# Mutating a nanobody against an ABC transporter ATPase

The target is an ABC transporter ATPase from Ornithobacterium rhinotracheale.

Target sequence: MISEYFTTFPPEARLWIFMGERSFSPEEEKFIDEKLNNFLPEWNAHGKEMKAEFKILYHQFIVLVADESFTVASGCSIDSLTRVFKSLEQDLNLKLTNRMLIPFKADDKIETLTLKAFSQAVKNKEISSETIVFDNSVANLQDFRQKWELPLAQSWAKKFL

Starting nanobody, numbered sequentially along the chain: ELQLVESGGGLVQAGGSLTVSCAASGDDFIFYRFGWSRQAPGKERELVAEIDFRDIPKYADTVKGRFTISRDNAKNTLYLQMNSLKPEDTAMYYCAARDSDDEDLIYTHWGQGTQVTVSG

All structures and binding outcomes here are computed predictions, not measurements.

## Trial 1: I30W/F31D/R54F/D55K

After I30W/F31D/R54F/D55K, does the binder attach better than the starting design?

Prediction: No, it attaches far less well.

The starting design, which remains the incumbent, rests Ile30 and Phe31 against target Phe160, and Arg54 against target Trp156. Its Asp55 forms a salt bridge with target Lys159, which a lysine would probably repel. The variant cannot be placed reliably, so its contacts are unknown.

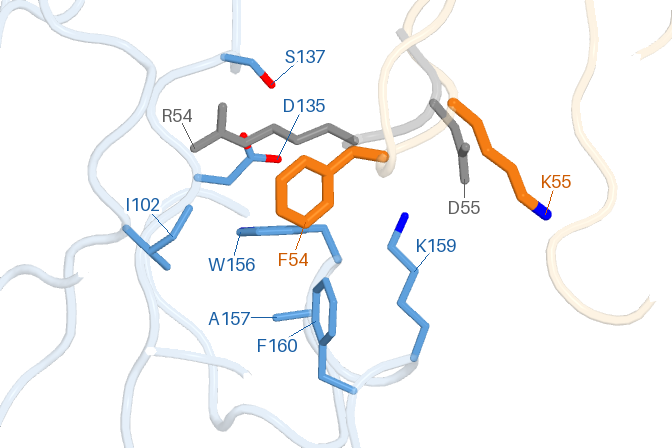
R54F/D55K laid onto the earlier design's pose near target Trp156 and Lys159, with old side chains gray, new ones orange and target residues blue. These views use one predicted model apiece and draw its polar contacts as dashes; the discussion ignores those that don't recur across predictions.

## Trial 2: F31L/R98V/S100A

Does F31L/R98V/S100A tend to improve or spoil binding?

Prediction: It tends to improve it, and becomes the incumbent.

The binder's smaller Leu31 keeps target Leu115 and Lys116 as partners while giving up Ser119 and Phe160. Binder positions 98 and 100 have little or no contact before or after. Elsewhere, binder Asp28 gains a salt bridge with target Lys123. That may help, but no single mutation can take the credit.

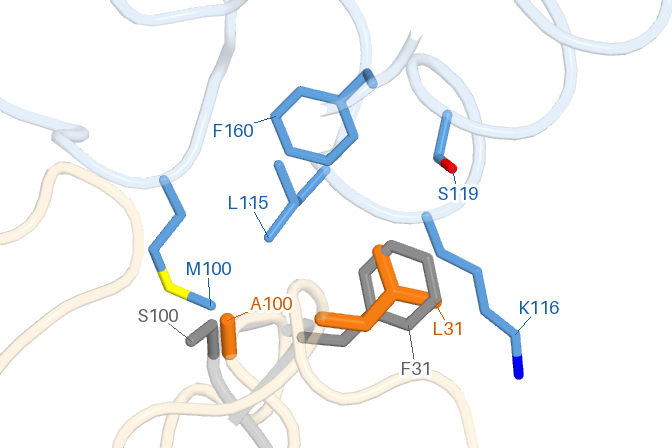
F31L/S100A with target Met100, Leu115, Lys116 and Phe160.

## Trial 3: I30T/R54Y/D55G/L105G

Is I30T/R54Y/D55G/L105G at least as good as the incumbent?

Prediction: No, it falls far short.

No dependable pose emerges. Threonine offers less hydrophobic surface than binder Ile30 presents to target Lys159 and Phe160, and glycine cannot reproduce the Asp55 salt bridge. Either loss could matter.

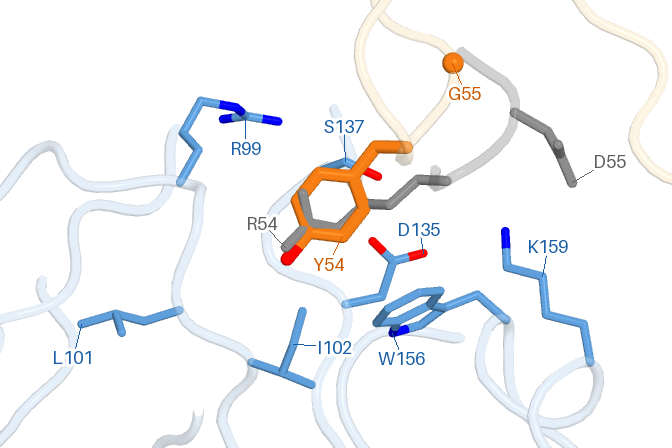
R54Y/D55G with target Trp156 and Lys159.

## Trial 4: F34Y/D55G/I56V

Does F34Y/D55G/I56V outperform the incumbent at binding?

Prediction: No, it underperforms badly.

In the incumbent, Phe34 has no lasting contact and Ile56 only grazes target Ser137. Removing the charge that pairs with target Lys159 is therefore the likeliest cause, although the variant's placement is uncertain.

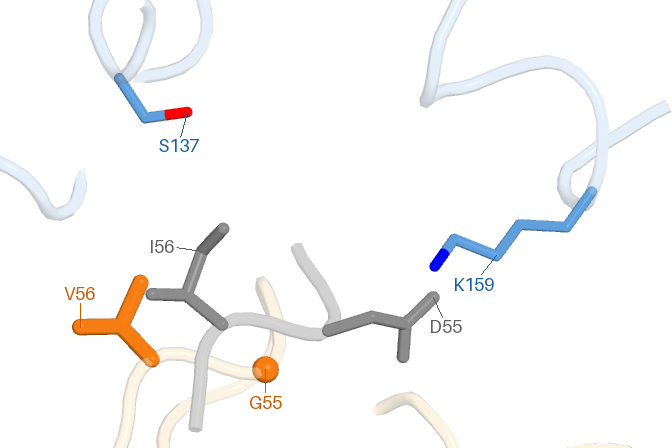
D55G/I56V with target Ser137 and Lys159.

## Trial 5: Y32F/R33Q/D55G/V98A

After Y32F/R33Q/D55G/V98A, does the binder attach better than before?

Prediction: No, it attaches less well.

Binder Gln33 removes a positive charge near target Arg99, while Gly55 loses the salt bridge to target Lys159. Binder positions 32 and 98 still make no steady contact. The lost bridge plausibly outweighs any relief from repulsion.

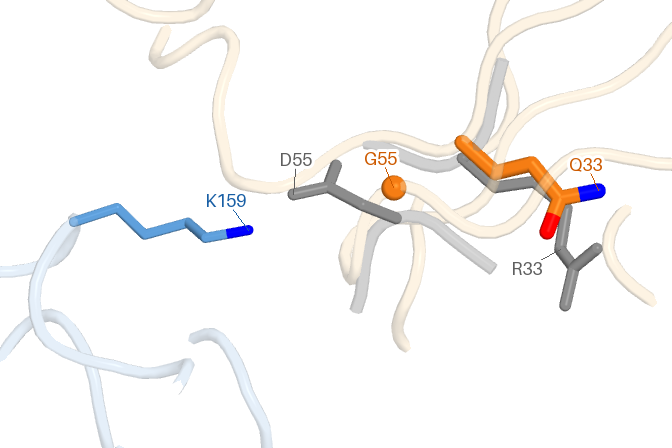
D55G/R33Q with target Lys159.

## Trial 6: I30D/D55G/D104S

Does I30D/D55G/D104S tend to improve or spoil binding?

Prediction: It tends to spoil it severely.

The binder again loses Asp55, and a charged group replaces the Ile30 side chain that lies against target Phe160. Burying a charge is generally costly, but without a trustworthy pose this remains an inference.

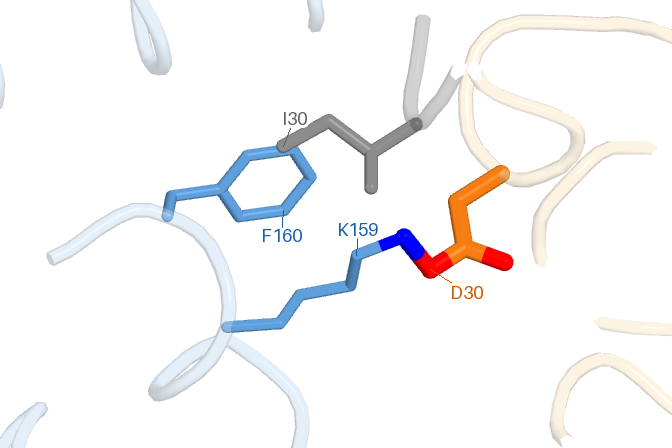
I30D with target Lys159 and Phe160.

## Trial 7: I30G

Does I30G clear the bar set by the incumbent?

Prediction: No, it falls short.

Binder Ile30 nestles against target Lys159 and Phe160, whereas glycine only brushes them and Leu115. Binder Asp101 also loses its packing with target Thr114 and Leu115 and its hydrogen bond to the latter. New contacts, from binder Leu31 to target Phe160 and binder Phe53 to target Met100, apparently do not compensate. A hydrophobic side chain here seems to help seat the wider interface.

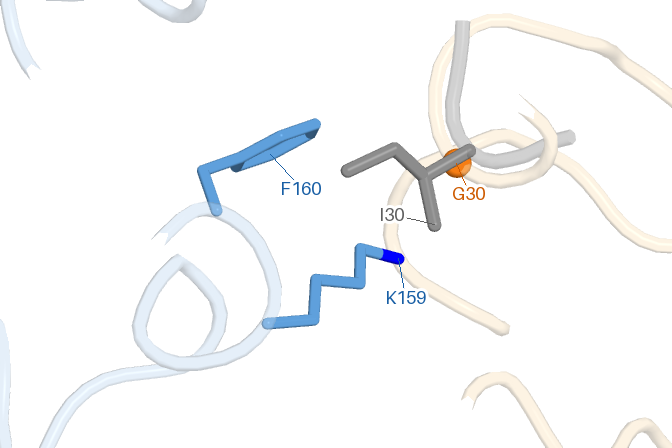
I30G with target Lys159 and Phe160.

## Trial 8: L31D/F53L/R54D/E103Q

Does L31D/F53L/R54D/E103Q outperform the incumbent?

Prediction: No, it underperforms by a wide margin.

The incumbent's Phe53 sits against the hydrophobic target residues Ile102, Leu115 and Trp156. Shrinking it, while putting aspartates at the binder's packing positions 31 and 54, probably suits this patch poorly. The variant finds no convincing pose.

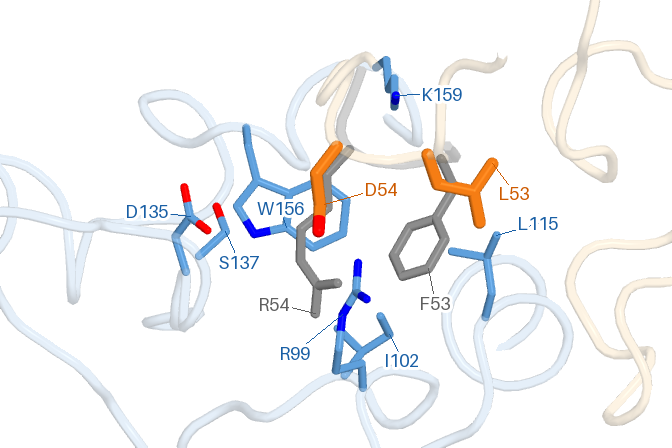
R54D/F53L laid onto the earlier design's pose, with target Ile102, Leu115 and Trp156.

## Trial 9: R54K/A100F/D102M

After R54K/A100F/D102M, does the binder attach better?

Prediction: No, it attaches far less well.

Lysine keeps the charge of binder Arg54 but lacks the flat guanidinium group that may suit target Trp156. Phenylalanine might also crowd the spot where binder Ala100 skims target Met100 and Leu115. With the pose unresolved, neither explanation is established.

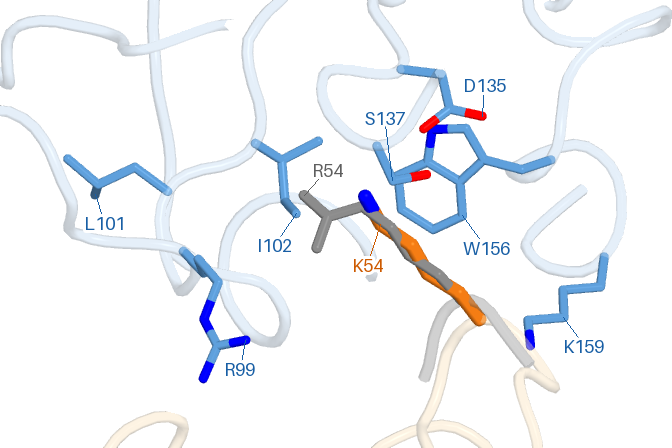
R54K with target Arg99, Asp135 and Trp156.

## Trial 10: D101Y/D102E/E103M

Does D101Y/D102E/E103M tend to improve or spoil binding?

Prediction: It tends to spoil it greatly.

Binder Asp101 hydrogen-bonds to the backbone of target Leu115 and Lys116, a job suited to a short carboxylate. Binder Asp102 and Glu103 merely graze target Met100. The bulky tyrosine is thus the main suspect, though the new contacts cannot be determined.

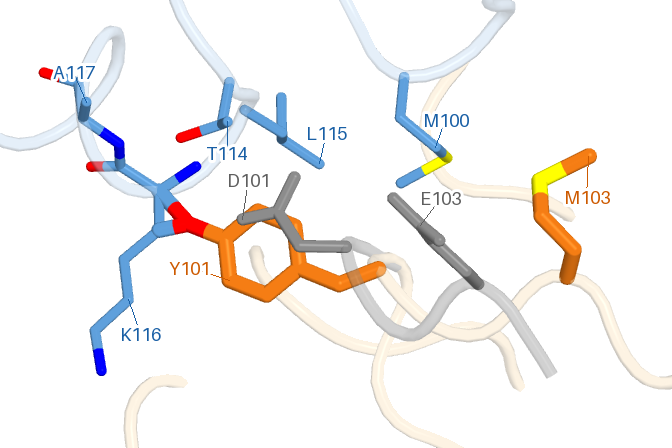
D101Y/E103M with target Met100, Thr114, Leu115 and Lys116.

## Trial 11: R33N

Is R33N at least as good as the incumbent?

Prediction: Yes, and it surpasses it, becoming the new incumbent.

Binder Arg33 holds a positive charge close to target Arg99. Neutral asparagine makes no steady contact, so the gain probably comes from removing repulsion. A mutation can help without adding an interaction.

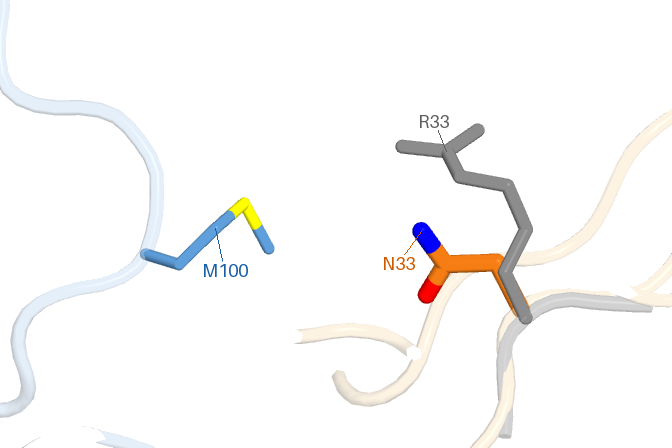
R33N with target Met100.

## Trial 12: D28L/R54Q/D55N

Does D28L/R54Q/D55N outperform the incumbent?

Prediction: No, it underperforms heavily.

Neutral replacements for binder Asp28 and Asp55 cannot form the salt bridges with target Lys123 and Lys159, and the arginine against target Trp156 goes too. No reliable pose remains. Asparagine resembles aspartate in shape, but the charge may be what counts.

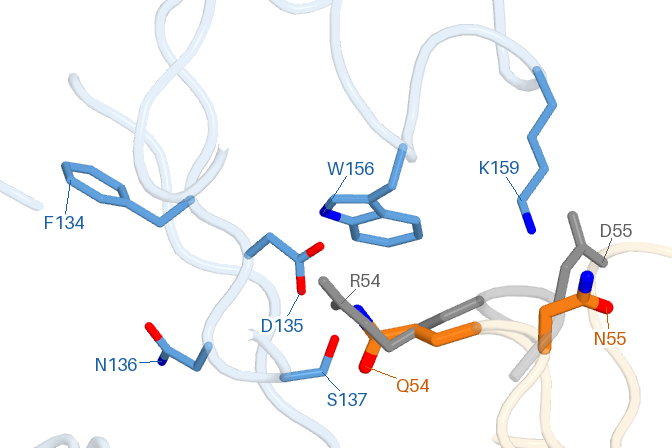
R54Q/D55N with target Trp156 and Lys159.

## Trial 13: I56V

After I56V, does the binder attach better than before?

Prediction: No, it attaches about as before, and the incumbent keeps Ile56.

Both side chains touch target Ser137 only lightly, so trimming one carbon appears to matter little.

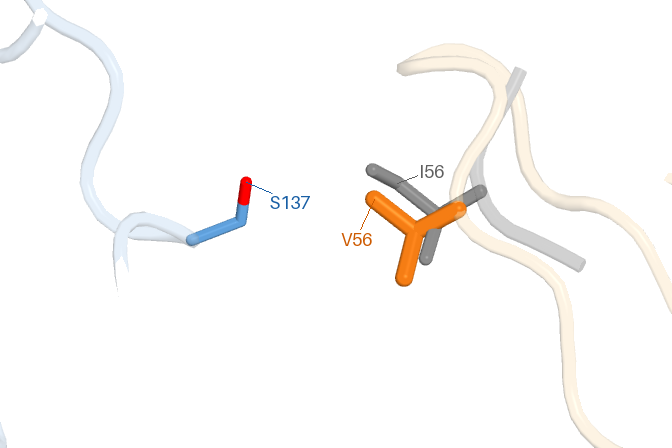
I56V with target Ser137.

## Trial 14: I30L/F53S/R54I/D101F

Does I30L/F53S/R54I/D101F tend to improve or spoil binding?

Prediction: It tends to spoil it drastically.

The binder loses Phe53 and Arg54 beside target Trp156, along with the Asp101 carboxylate that holds the target backbone. These seem likelier causes than the conservative I30L, although the variant cannot be positioned with confidence.

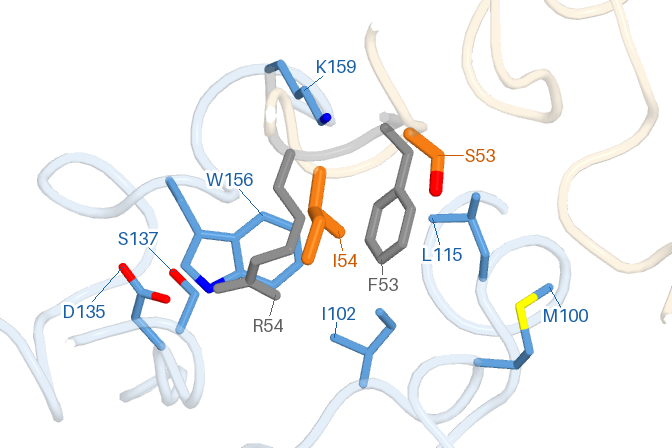
R54I/F53S with target Ile102, Leu115 and Trp156.

## Trial 15: I30L/F34Y/D102I/D104S

Does I30L/F34Y/D102I/D104S clear the incumbent's bar?

Prediction: Yes, it surpasses the incumbent and replaces it.

Binder Leu30 lies against target Lys159 and Phe160, where the outgoing incumbent's Ile30 reaches only Phe160. The binder's new Ile102 brushes target Met100, while its positions 34 and 104 still lack steady contacts. Better packing may explain the gain, but no mutation is isolated.

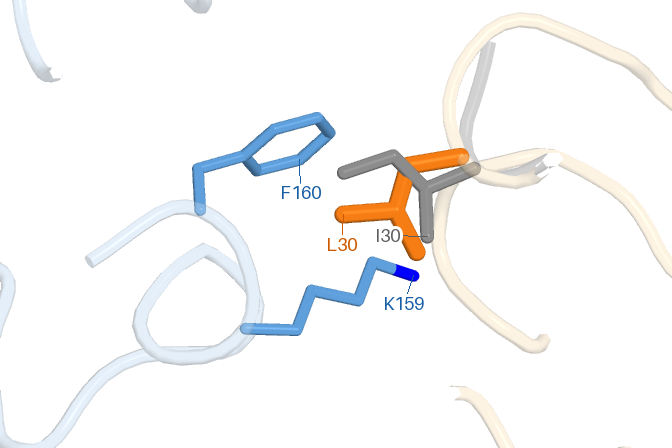
I30L with target Lys159 and Phe160.

## What the target wants

The best design carries I30L/F31L/R33N/F34Y/R98V/S100A/D102I/D104S. It is predicted to bind far better than the start, with a confidently modelled interface.

Final sequence: ELQLVESGGGLVQAGGSLTVSCAASGDDFLLYNYGWSRQAPGKERELVAEIDFRDIPKYADTVKGRFTISRDNAKNTLYLQMNSLKPEDTAMYYCAAVDADIESLIYTHWGQGTQVTVSG

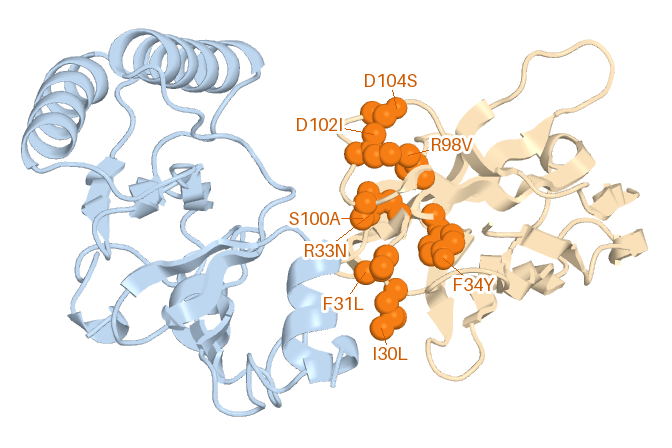
The whole final complex, with the target pale blue, the binder pale orange and side chains that differ from the start as orange spheres.

The predictions favor hydrophobic side chains, here leucines, at binder positions 30 and 31, facing target Leu115, Lys116, Lys159 and Phe160. They also favor keeping the binder's aromatic Phe53 against target Ile102, Leu115 and Trp156. Beside it, binder Arg54 leans on the same tryptophan and, in the final design, hydrogen-bonds to the backbone of target Arg99.

Around this patch they favor acids: binder Asp28 for target Lys123, binder Asp55 for target Lys159, and binder Asp101 for the target backbone at Leu115 and Lys116.

They disfavor arginine at binder position 33, where neutral asparagine does better, and glycine at 30. Every variant that places aspartate at 30 or 31, or replaces the binder's Asp28, Phe53, Arg54, Asp55 or Asp101, is also predicted to bind less well. Those changes look best avoided, though each is tested only alongside other mutations.